# A nanobody against the flagellar protein FliT

The starting design was a nanobody (VHH) of 124 residues, modelled against FliT from a Verrucomicrobiales bacterium. Every structure here was predicted, and every statement about binding comes from computation, with no measurement behind it.

Target sequence: MMKTDSTTTLLREWKRLSDAESTAITLRDWDELNRLLDEKSRLQGLLDDYEAEDYNAEGRALVSELINRTTLNQARLETEMTVVQGQIQDTDRAASNIRKVDQAYGAKPADNYWQTYS

Starting nanobody: QVQLVESGGGLVQAGDSLTLSCAASGRTYTLFGIGWFRQHPGKEREFVASIGIYSGRTYYADSVKGRFTISRDDVKNMVYLQMNSLKPEDTAVYYCAASLLPGRTDNAEYYDYWGQGTQVTVSS

Modelled complex:
């Protein structure tokens, strides 16, 4: 019960971060997005320190929902980066913003989370 | 969708070392853990080792502690199993597996994706 409550609490925090991430992507608020991704990474590390058996049916449903949200946020980010890239003809500032986002998600934000921080 | 491909298996002598590799592709940003299992002839798969992608923590079956090391290269999207001091009892098909669920587990039921396996044969 105590570990189950803690994992559910952390998963609900992840849900809040995912909602904020979706909003930041829509608004193209790249500084906020970077802050949220740092918080999410730390939270994911805390979740990974539990046993898989510590997650109950509610927790597993939340994980499934959060994986779907991650997929949608990644697709949305790719769309927004494509639009920004199309607008980037003559400005170094727009290119700098794309590099910050690429560092947070890696060189292939749709495919390769192993490289998110490289 | 995540795809896992193992490589590095083969025939070796007792006492030799061997490194297995697991290449992950597809939507790997959804993964929390990668593990190695093995299947001896006529037996069910058994846990060998695992690594948490975000925590970096490793976990080993008692039968391989001190001889096997799991590691990952997040740039190349690879997970490795370094197997030292191999014994005939280590002869098995080795499978890479990946979990969408956070947390450590040695239970195969918690792994969502599996590779096709690579044969390791250790002769006396």
């Amino acid at each position: 019960m105590m570990k189950t409550d803690s994992t559910t609490t952390l998963l609900r925090e992840w849900k809040r971060l995912s909602d904020a991430e979706s909003t930041a992507i829509t608004l193209r608020d790249w500084d906020e997005l970077n802050r949220l991704l740092d918080e999410k990474s730390r939270l994911q590390g805390l979740l990974d320190d539990y046993e898989a058996e510590d997650y109950n049916a509610e927790g597993r449903a939340l994980v499934s929902e959060l994986i779907n949200r991650t997929t949608l946020n990644q697709a949305r980010l790719e769309t927004e980066m494509t639009v920004v890239q199309g607008q980037i003809q003559d400005t170094d500032r727009a290119a700098s913003n794309i590099r910050k986002v690429d560092q947070a998600y890696g060189a292939k934000p749709a495919d390769n989370y192993w490289q998110t921080y490289s | 969708q995540v795809q896992l491909v193992e490589s590095g298996g083969g025939l070796v002598q007792a006492g030799d070392s061997l490194t297995l590799s697991c290449a992950a592709s597809g939507r790997t940003y959804t993964l929390f853990g990668i593990g190695w299992f093995r299947q001896h002839p006529g037996k069910e798969r058994e846990f060998v080792a695992s690594i948490g992608i975000y925590s970096g923590r490793t976990y080993y079956a008692d039968s391989v502690k001190g001889r096997f090391t799991i590691s990952r290269d997040d740039v190349k999207n690879m997970v490795y199993l370094q197997m030292n001091s191999l014994k005939p009892e280590d002869t098995a098909v080795y499978y890479c597996a990946a979990s969408l669920l956070p947390g450590r587990t040695d239970n195969a039921e918690y792994y969502d994706y599996w590779g096709q396996g690579t044969q390791v044969t250790v002769s006396s």

Residues are numbered sequentially along each chain, without an antibody numbering scheme. The nanobody sat against a largely helical surface. In CDR1, R27, Y29 and T30 lay along the target helix bearing I67, T70, T71 and Q74, while F32 reached target W14 and Q44. In CDR2, Y54 and S55 hydrogen-bonded to target D48, and R57 paired with target D49. CDR3 set L101 and P102 against a hydrophobic patch formed by target L47, A52, Y55 and V63, with its R104 following the adjacent target loop and its Y110 reaching target R60.

A script chose the mutations, and each round was compared with the parent, meaning the best design up to that point.

## Around target D48 and the neighbouring hydrophobic patch

Round 1 introduced S55R in CDR2, and predicted affinity fell. The serine had held target D48 through both its hydroxyl and its backbone. Arginine kept the backbone bond, but its side chain went to target G45, and the nanobody shifted enough to part its Y110 from target R60. A nearby carboxylate evidently did not guarantee a salt bridge, perhaps because arginine was too long for so close an approach.

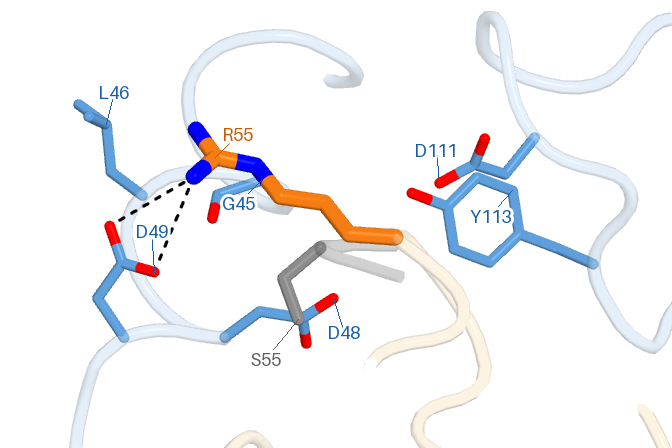
S55R near target G45, D48 and D49, with the old side chain in gray, the new one in orange and target residues in blue. These views use one predicted model apiece and draw its polar contacts as dashes; some don't hold up in repeat predictions, and the text doesn't count them.

In round 2, P102N in CDR3 scored far below the parent. The proline had nestled among target L47, Y55 and V63, and with asparagine the model could not place the nanobody reliably. Proline both restrains a loop and offers a compact nonpolar surface, so a flexible, polar replacement plausibly gave up both advantages.

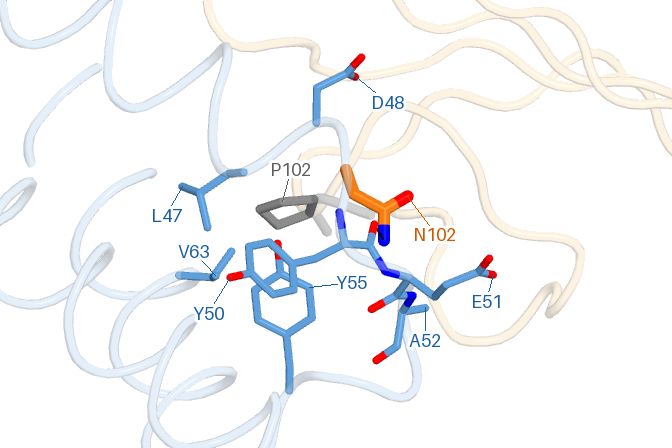
P102N among target L47, A52, Y55 and V63.

S55Y, in round 3, was predicted to be deleterious. No dependable complex emerged, so the new contacts could not be read. Tyrosine retains a hydroxyl, but carries it at the far end of a bulky ring, where it probably could not reproduce serine's short bond to target D48.

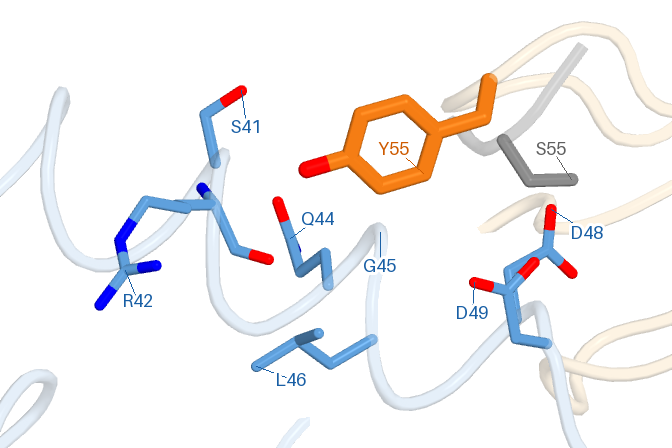
S55Y laid onto the parent's pose, near target Q44, G45 and D48.

Round 4 tried R57K in CDR2, which was predicted to be neutral. Lysine lay against target D49 and formed a salt bridge just as arginine had, although binder Y110 lost some packing with target R60. Either long, positive side chain appeared adequate here, and the parent kept its arginine.

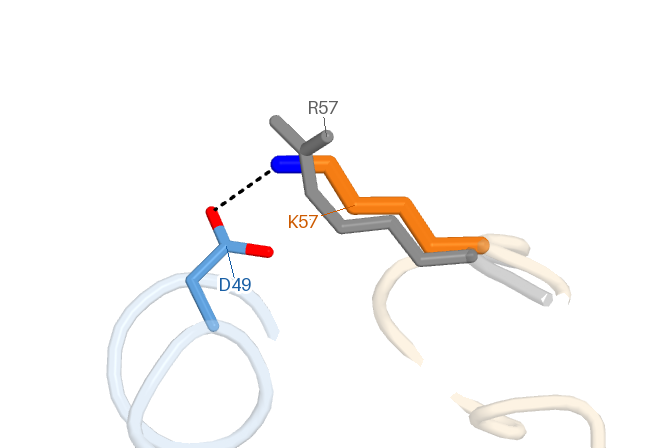
R57K beside target D49.

With P102V in round 5, the nanobody was less likely to bind, by the model. Valine touched target A52 and Y55 but missed L47 and V63, and binder R104 lost its main-chain hydrogen bonds to target Y50 and A52. That loss two residues away suggested that the proline had been shaping the loop as well as filling space.

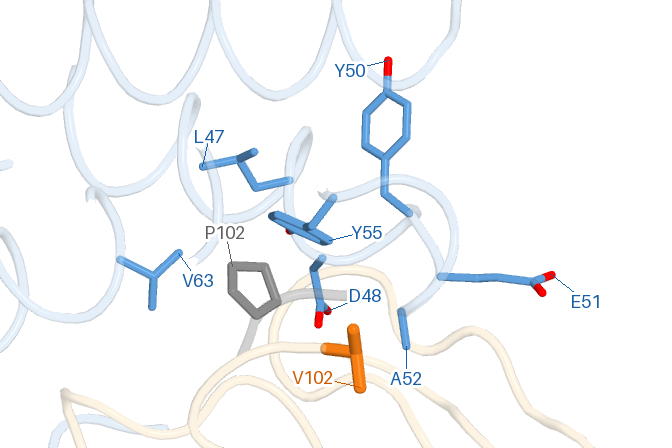
P102V with target L47, Y50, A52, Y55 and V63.

Round 6 combined T30R in CDR1 with S55G, and predicted affinity fell sharply. The threonine had rested on target I67 and the serine had bonded to target D48; the variant had no trustworthy placement. A charge beside isoleucine and a missing hydroxyl were both plausible liabilities, but their effects could not be separated.

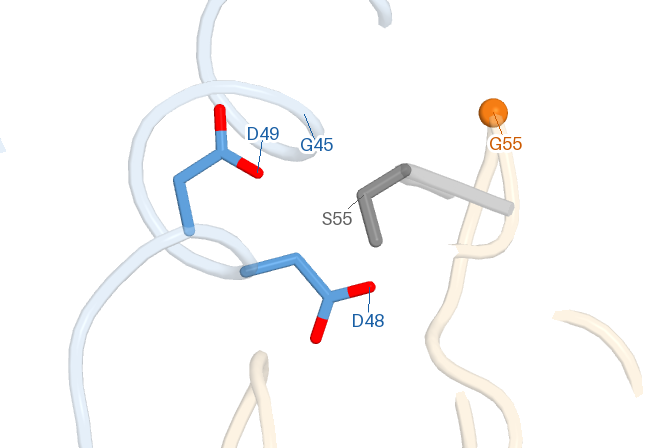
S55G laid onto the parent's pose, near target G45, D48 and D49.

F32L, a CDR1 mutation in round 7, was expected to reduce affinity. Phenylalanine had spanned target W14 and Q44, whereas leucine reached only W14. The nanobody moved, picking up hydrogen bonds elsewhere but losing the one from its Y110 to target R60. The smaller side chain probably covered this surface less well than a flat ring.

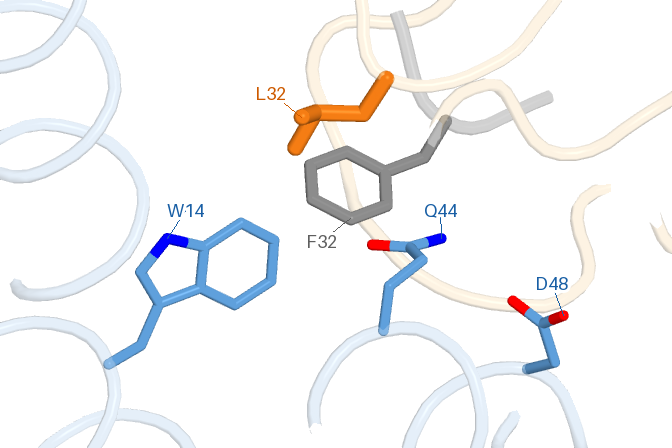
F32L near target W14, Q44 and D48.

In round 8, P102Y scored below the parent. Like valine, tyrosine met target A52 and Y55 while giving up L47 and V63, and in the altered pose binder R104 again lost its main-chain bonds. Extra hydrophobic surface apparently could not substitute for proline's geometry. The starting design remained the parent.

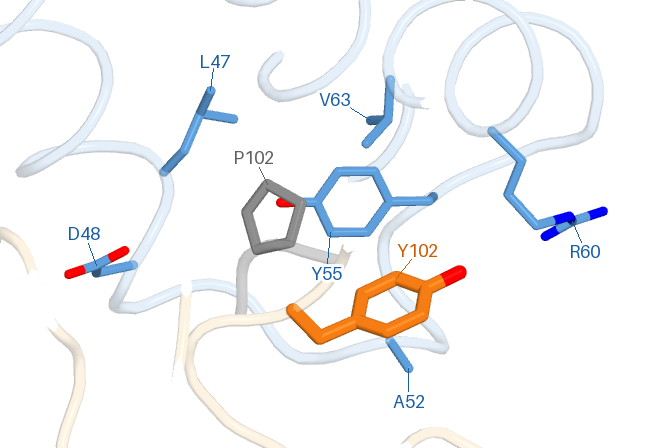
P102Y with target L47, A52, Y55 and V63.

## CDR1 and its neighbours across the helical face

Round 9 paired L31Y in CDR1 with Y110E in CDR3, and predicted affinity rose. Position 31 made no persistent target contact with either side chain. Y110 had touched target A52, E53 and R60, while the glutamate kept only A52. The nanobody resettled, however, with its F32 gaining target I67 and a backbone hydrogen bond to Q44, and its Y54 reaching target W14.

The gain may have come from this new seating, since neither mutated residue added a contact, but it could not be assigned to either mutation alone. Both were carried forward into the new parent.

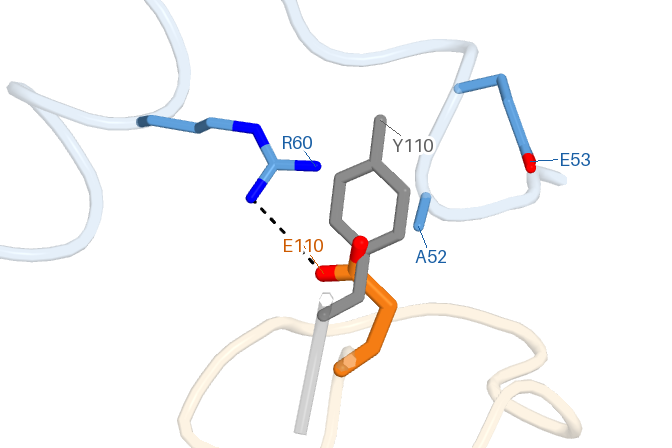
Y110E near target A52, E53 and R60.

F32I and Y59F came together in round 10 and were predicted to be strongly deleterious. F32 had by now bridged target W14, V63 and I67 and bonded to Q44 through its backbone; isoleucine retained only W14 as the nanobody moved. In CDR2, removing the Y59 hydroxyl traded a hydrogen bond to the backbone of target D48 for simple packing. Either loss could have mattered, though the first echoed F32L.

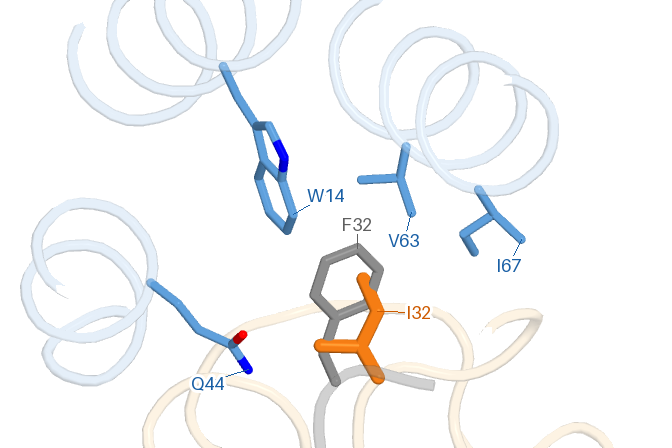
F32I near target W14, Q44, V63 and I67.

Round 11 made Y29F and Y54V, and the pair scored below the parent. Y54 had covered target W14, K40 and Q44, with backbone bonds to S41 and Q44, but valine merely rested against Q44. In the rearranged complex, binder residue 29 left target Q74 and Y105 for W14, K40 and S41. Its ring thus occupied some of the surface Y54 had vacated, which may have partly compensated.

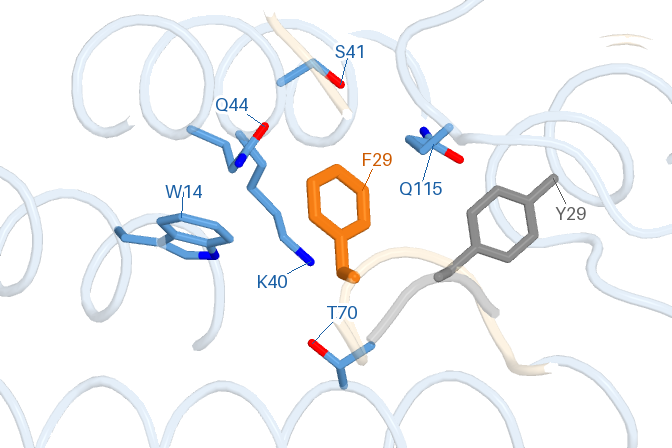
Y29F near target W14, K40, S41 and Q44, with the old binder laid onto the new pose.

In round 12, Y29V with F32M left the nanobody much less likely to bind, by the model. Neither replacement held a consistent contact, so Y29's packing with target Q74 and Y105 disappeared along with F32's bridge from W14 to I67. The CDR2 backbone slid from target S41 and Q44 toward D48. Removing both rings probably unseated CDR1, although the share of each was unknown.

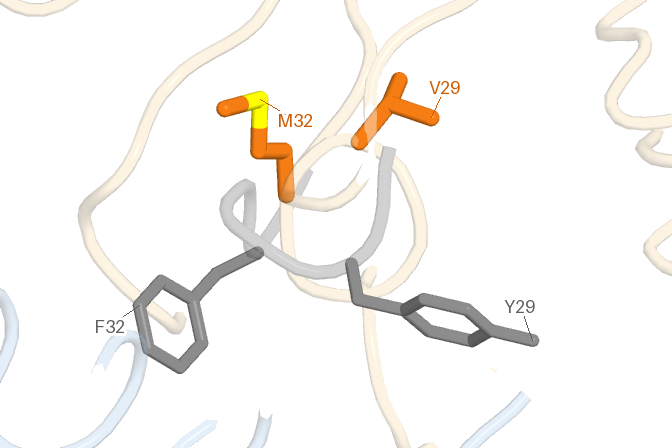
Y29V and F32M, with the old binder laid onto the new pose and no target residue close enough to be drawn.

Round 13 joined Y29V to P102L, and predicted affinity dropped steeply. In the parent, Y29 had lain by target Q74 and Y105, while P102 touched target L47 and V63 and bonded to Y55 through its backbone. The model found no convincing arrangement for the variant. This agreed with the other proline replacements, but did not isolate leucine's effect.

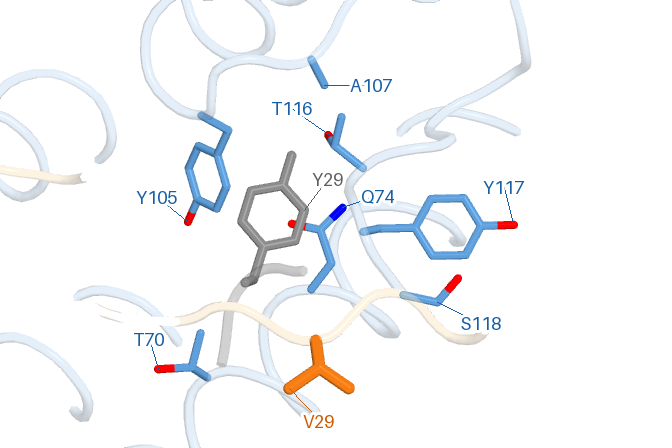
Y29V laid onto the parent's pose, near target T70, Q74 and Y105.

T28I, in round 14, was expected to enhance affinity. The threonine had only grazed target S118, and isoleucine only grazed target Q74, so direct contact explained little. The nanobody adjusted around it: its R27 gained target Q74 and a salt bridge to E78, and its Y29 reached target L37, while its R57 gave up the salt bridge to D49. The mutation may have acted through the shape or placement of CDR1, and it was carried forward.

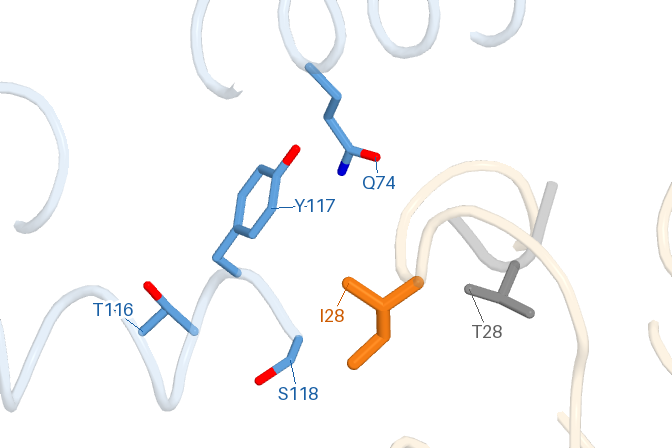
T28I near target Q74, T116, Y117 and S118.

## The CDR2 tip against target Q44

Round 15 made Y54A, which scored far below the parent. The tyrosine had spread over target W14, L37, K40 and Q44, with its backbone bonded to S41 and Q44. Alanine kept only some packing with Q44. Binder F32 and I53 also lost their backbone bonds to Q44, and binder S55 moved to target D48. As a lone mutation, this suggested that the large side chain held the surrounding hydrogen bonds in register.

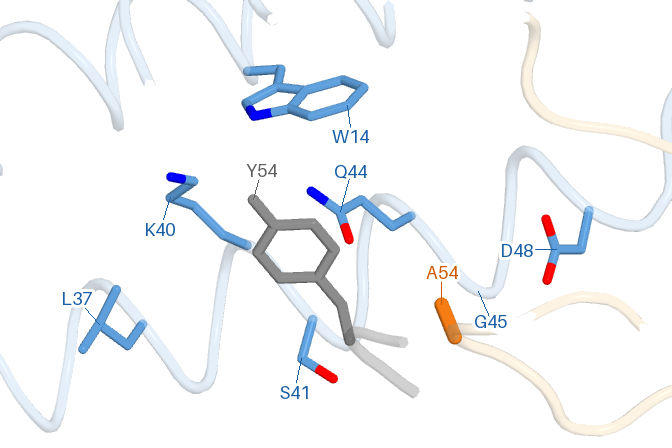
Y54A near target W14, L37, K40, S41 and Q44.

In round 16, Y54G accompanied the reversion E110Y, and the pair was expected to reduce affinity greatly. Glycine just brushed target Q44 and D48, and the neighbouring bonds rearranged as they had with alanine. The parent's E110 had by this stage formed a salt bridge with target R60, which tyrosine lost while keeping target A52. The resemblance to Y54A implicated the missing ring, though the reversion may have contributed.

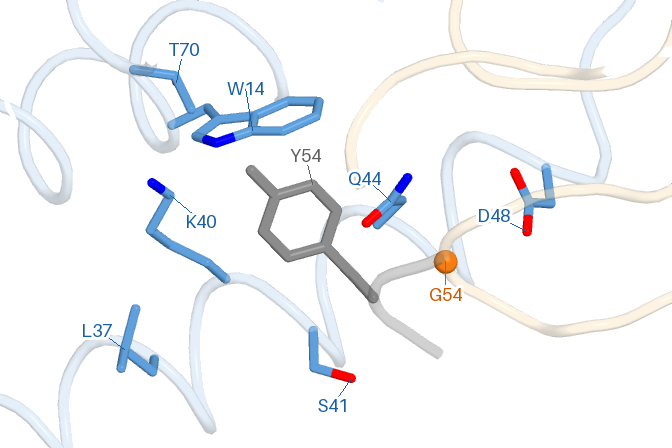
Y54G near target W14, L37, K40, Q44 and D48.

Round 17 combined Y54A with R104P in CDR3, and predicted affinity again fell a long way. R104 had leaned on target D48 and bonded to it through the backbone, where proline has no amide hydrogen to donate. The variant could not be placed with confidence. Since Y54A alone was already very costly, the proline's own effect remained uncertain.

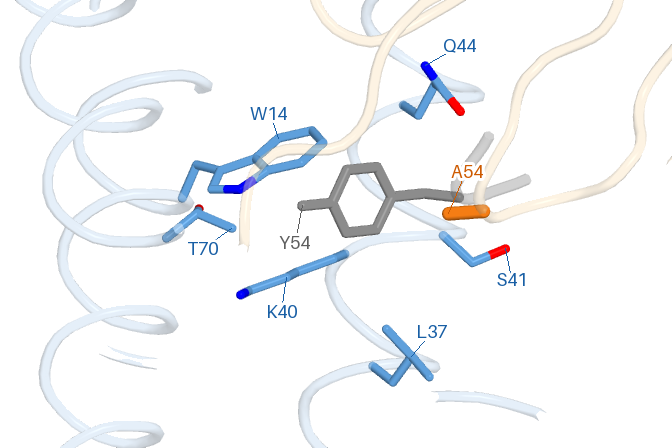
Y54A laid onto the parent's pose, near target W14, L37, K40 and Q44.

## The resulting complex and what FliT wants

The best design was that of round 14, carrying T28I, L31Y and Y110E. Its predicted affinity was far above that of the start, and its interface was modelled confidently.

Final nanobody: QVQLVESGGGLVQAGDSLTLSCAASGRIYTYFGIGWFRQHPGKEREFVASIGIYSGRTYYADSVKGRFTISRDDVKNMVYLQMNSLKPEDTAVYYCAASLLPGRTDNAEEYDYWGQGTQVTVSS

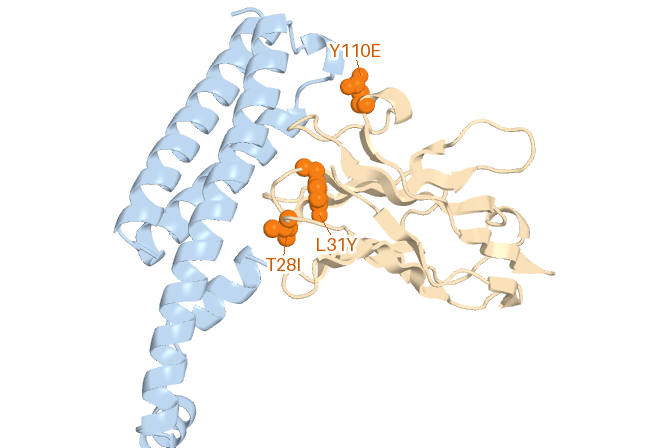
The whole final complex, with the target in pale blue, the binder in pale orange and side chains that differ from the start as orange spheres.

The predictions favored aromatic side chains at binder positions 32 and 54, with phenylalanine bridging target W14 and I67, and tyrosine covering target W14, L37 and K40. Around these rings, the backbones of binder F32, I53, Y54, S55 and P102 converged on target Q44. In CDR3 the model preferred proline at 102, finally seated against target L11, Y55 and V63, with binder L100 and L101 supplying hydrophobic contacts alongside.

A small, polar serine was favored at binder position 55, and arginine and lysine were interchangeable at 57 in the starting pose. Tyrosines at 29 and 59 accompanied the best design, though neither was tested alone. At the edges, binder R27 and E110 complemented target E78 and R60.

The changes to avoid, by these predictions, were shrinking the central rings, replacing P102 and adding bulk at 55. The gains came from peripheral positions, with isoleucine at 28 and the combination of tyrosine at 31 and glutamate at 110, which appeared to reseat the nanobody while leaving its central side chains intact.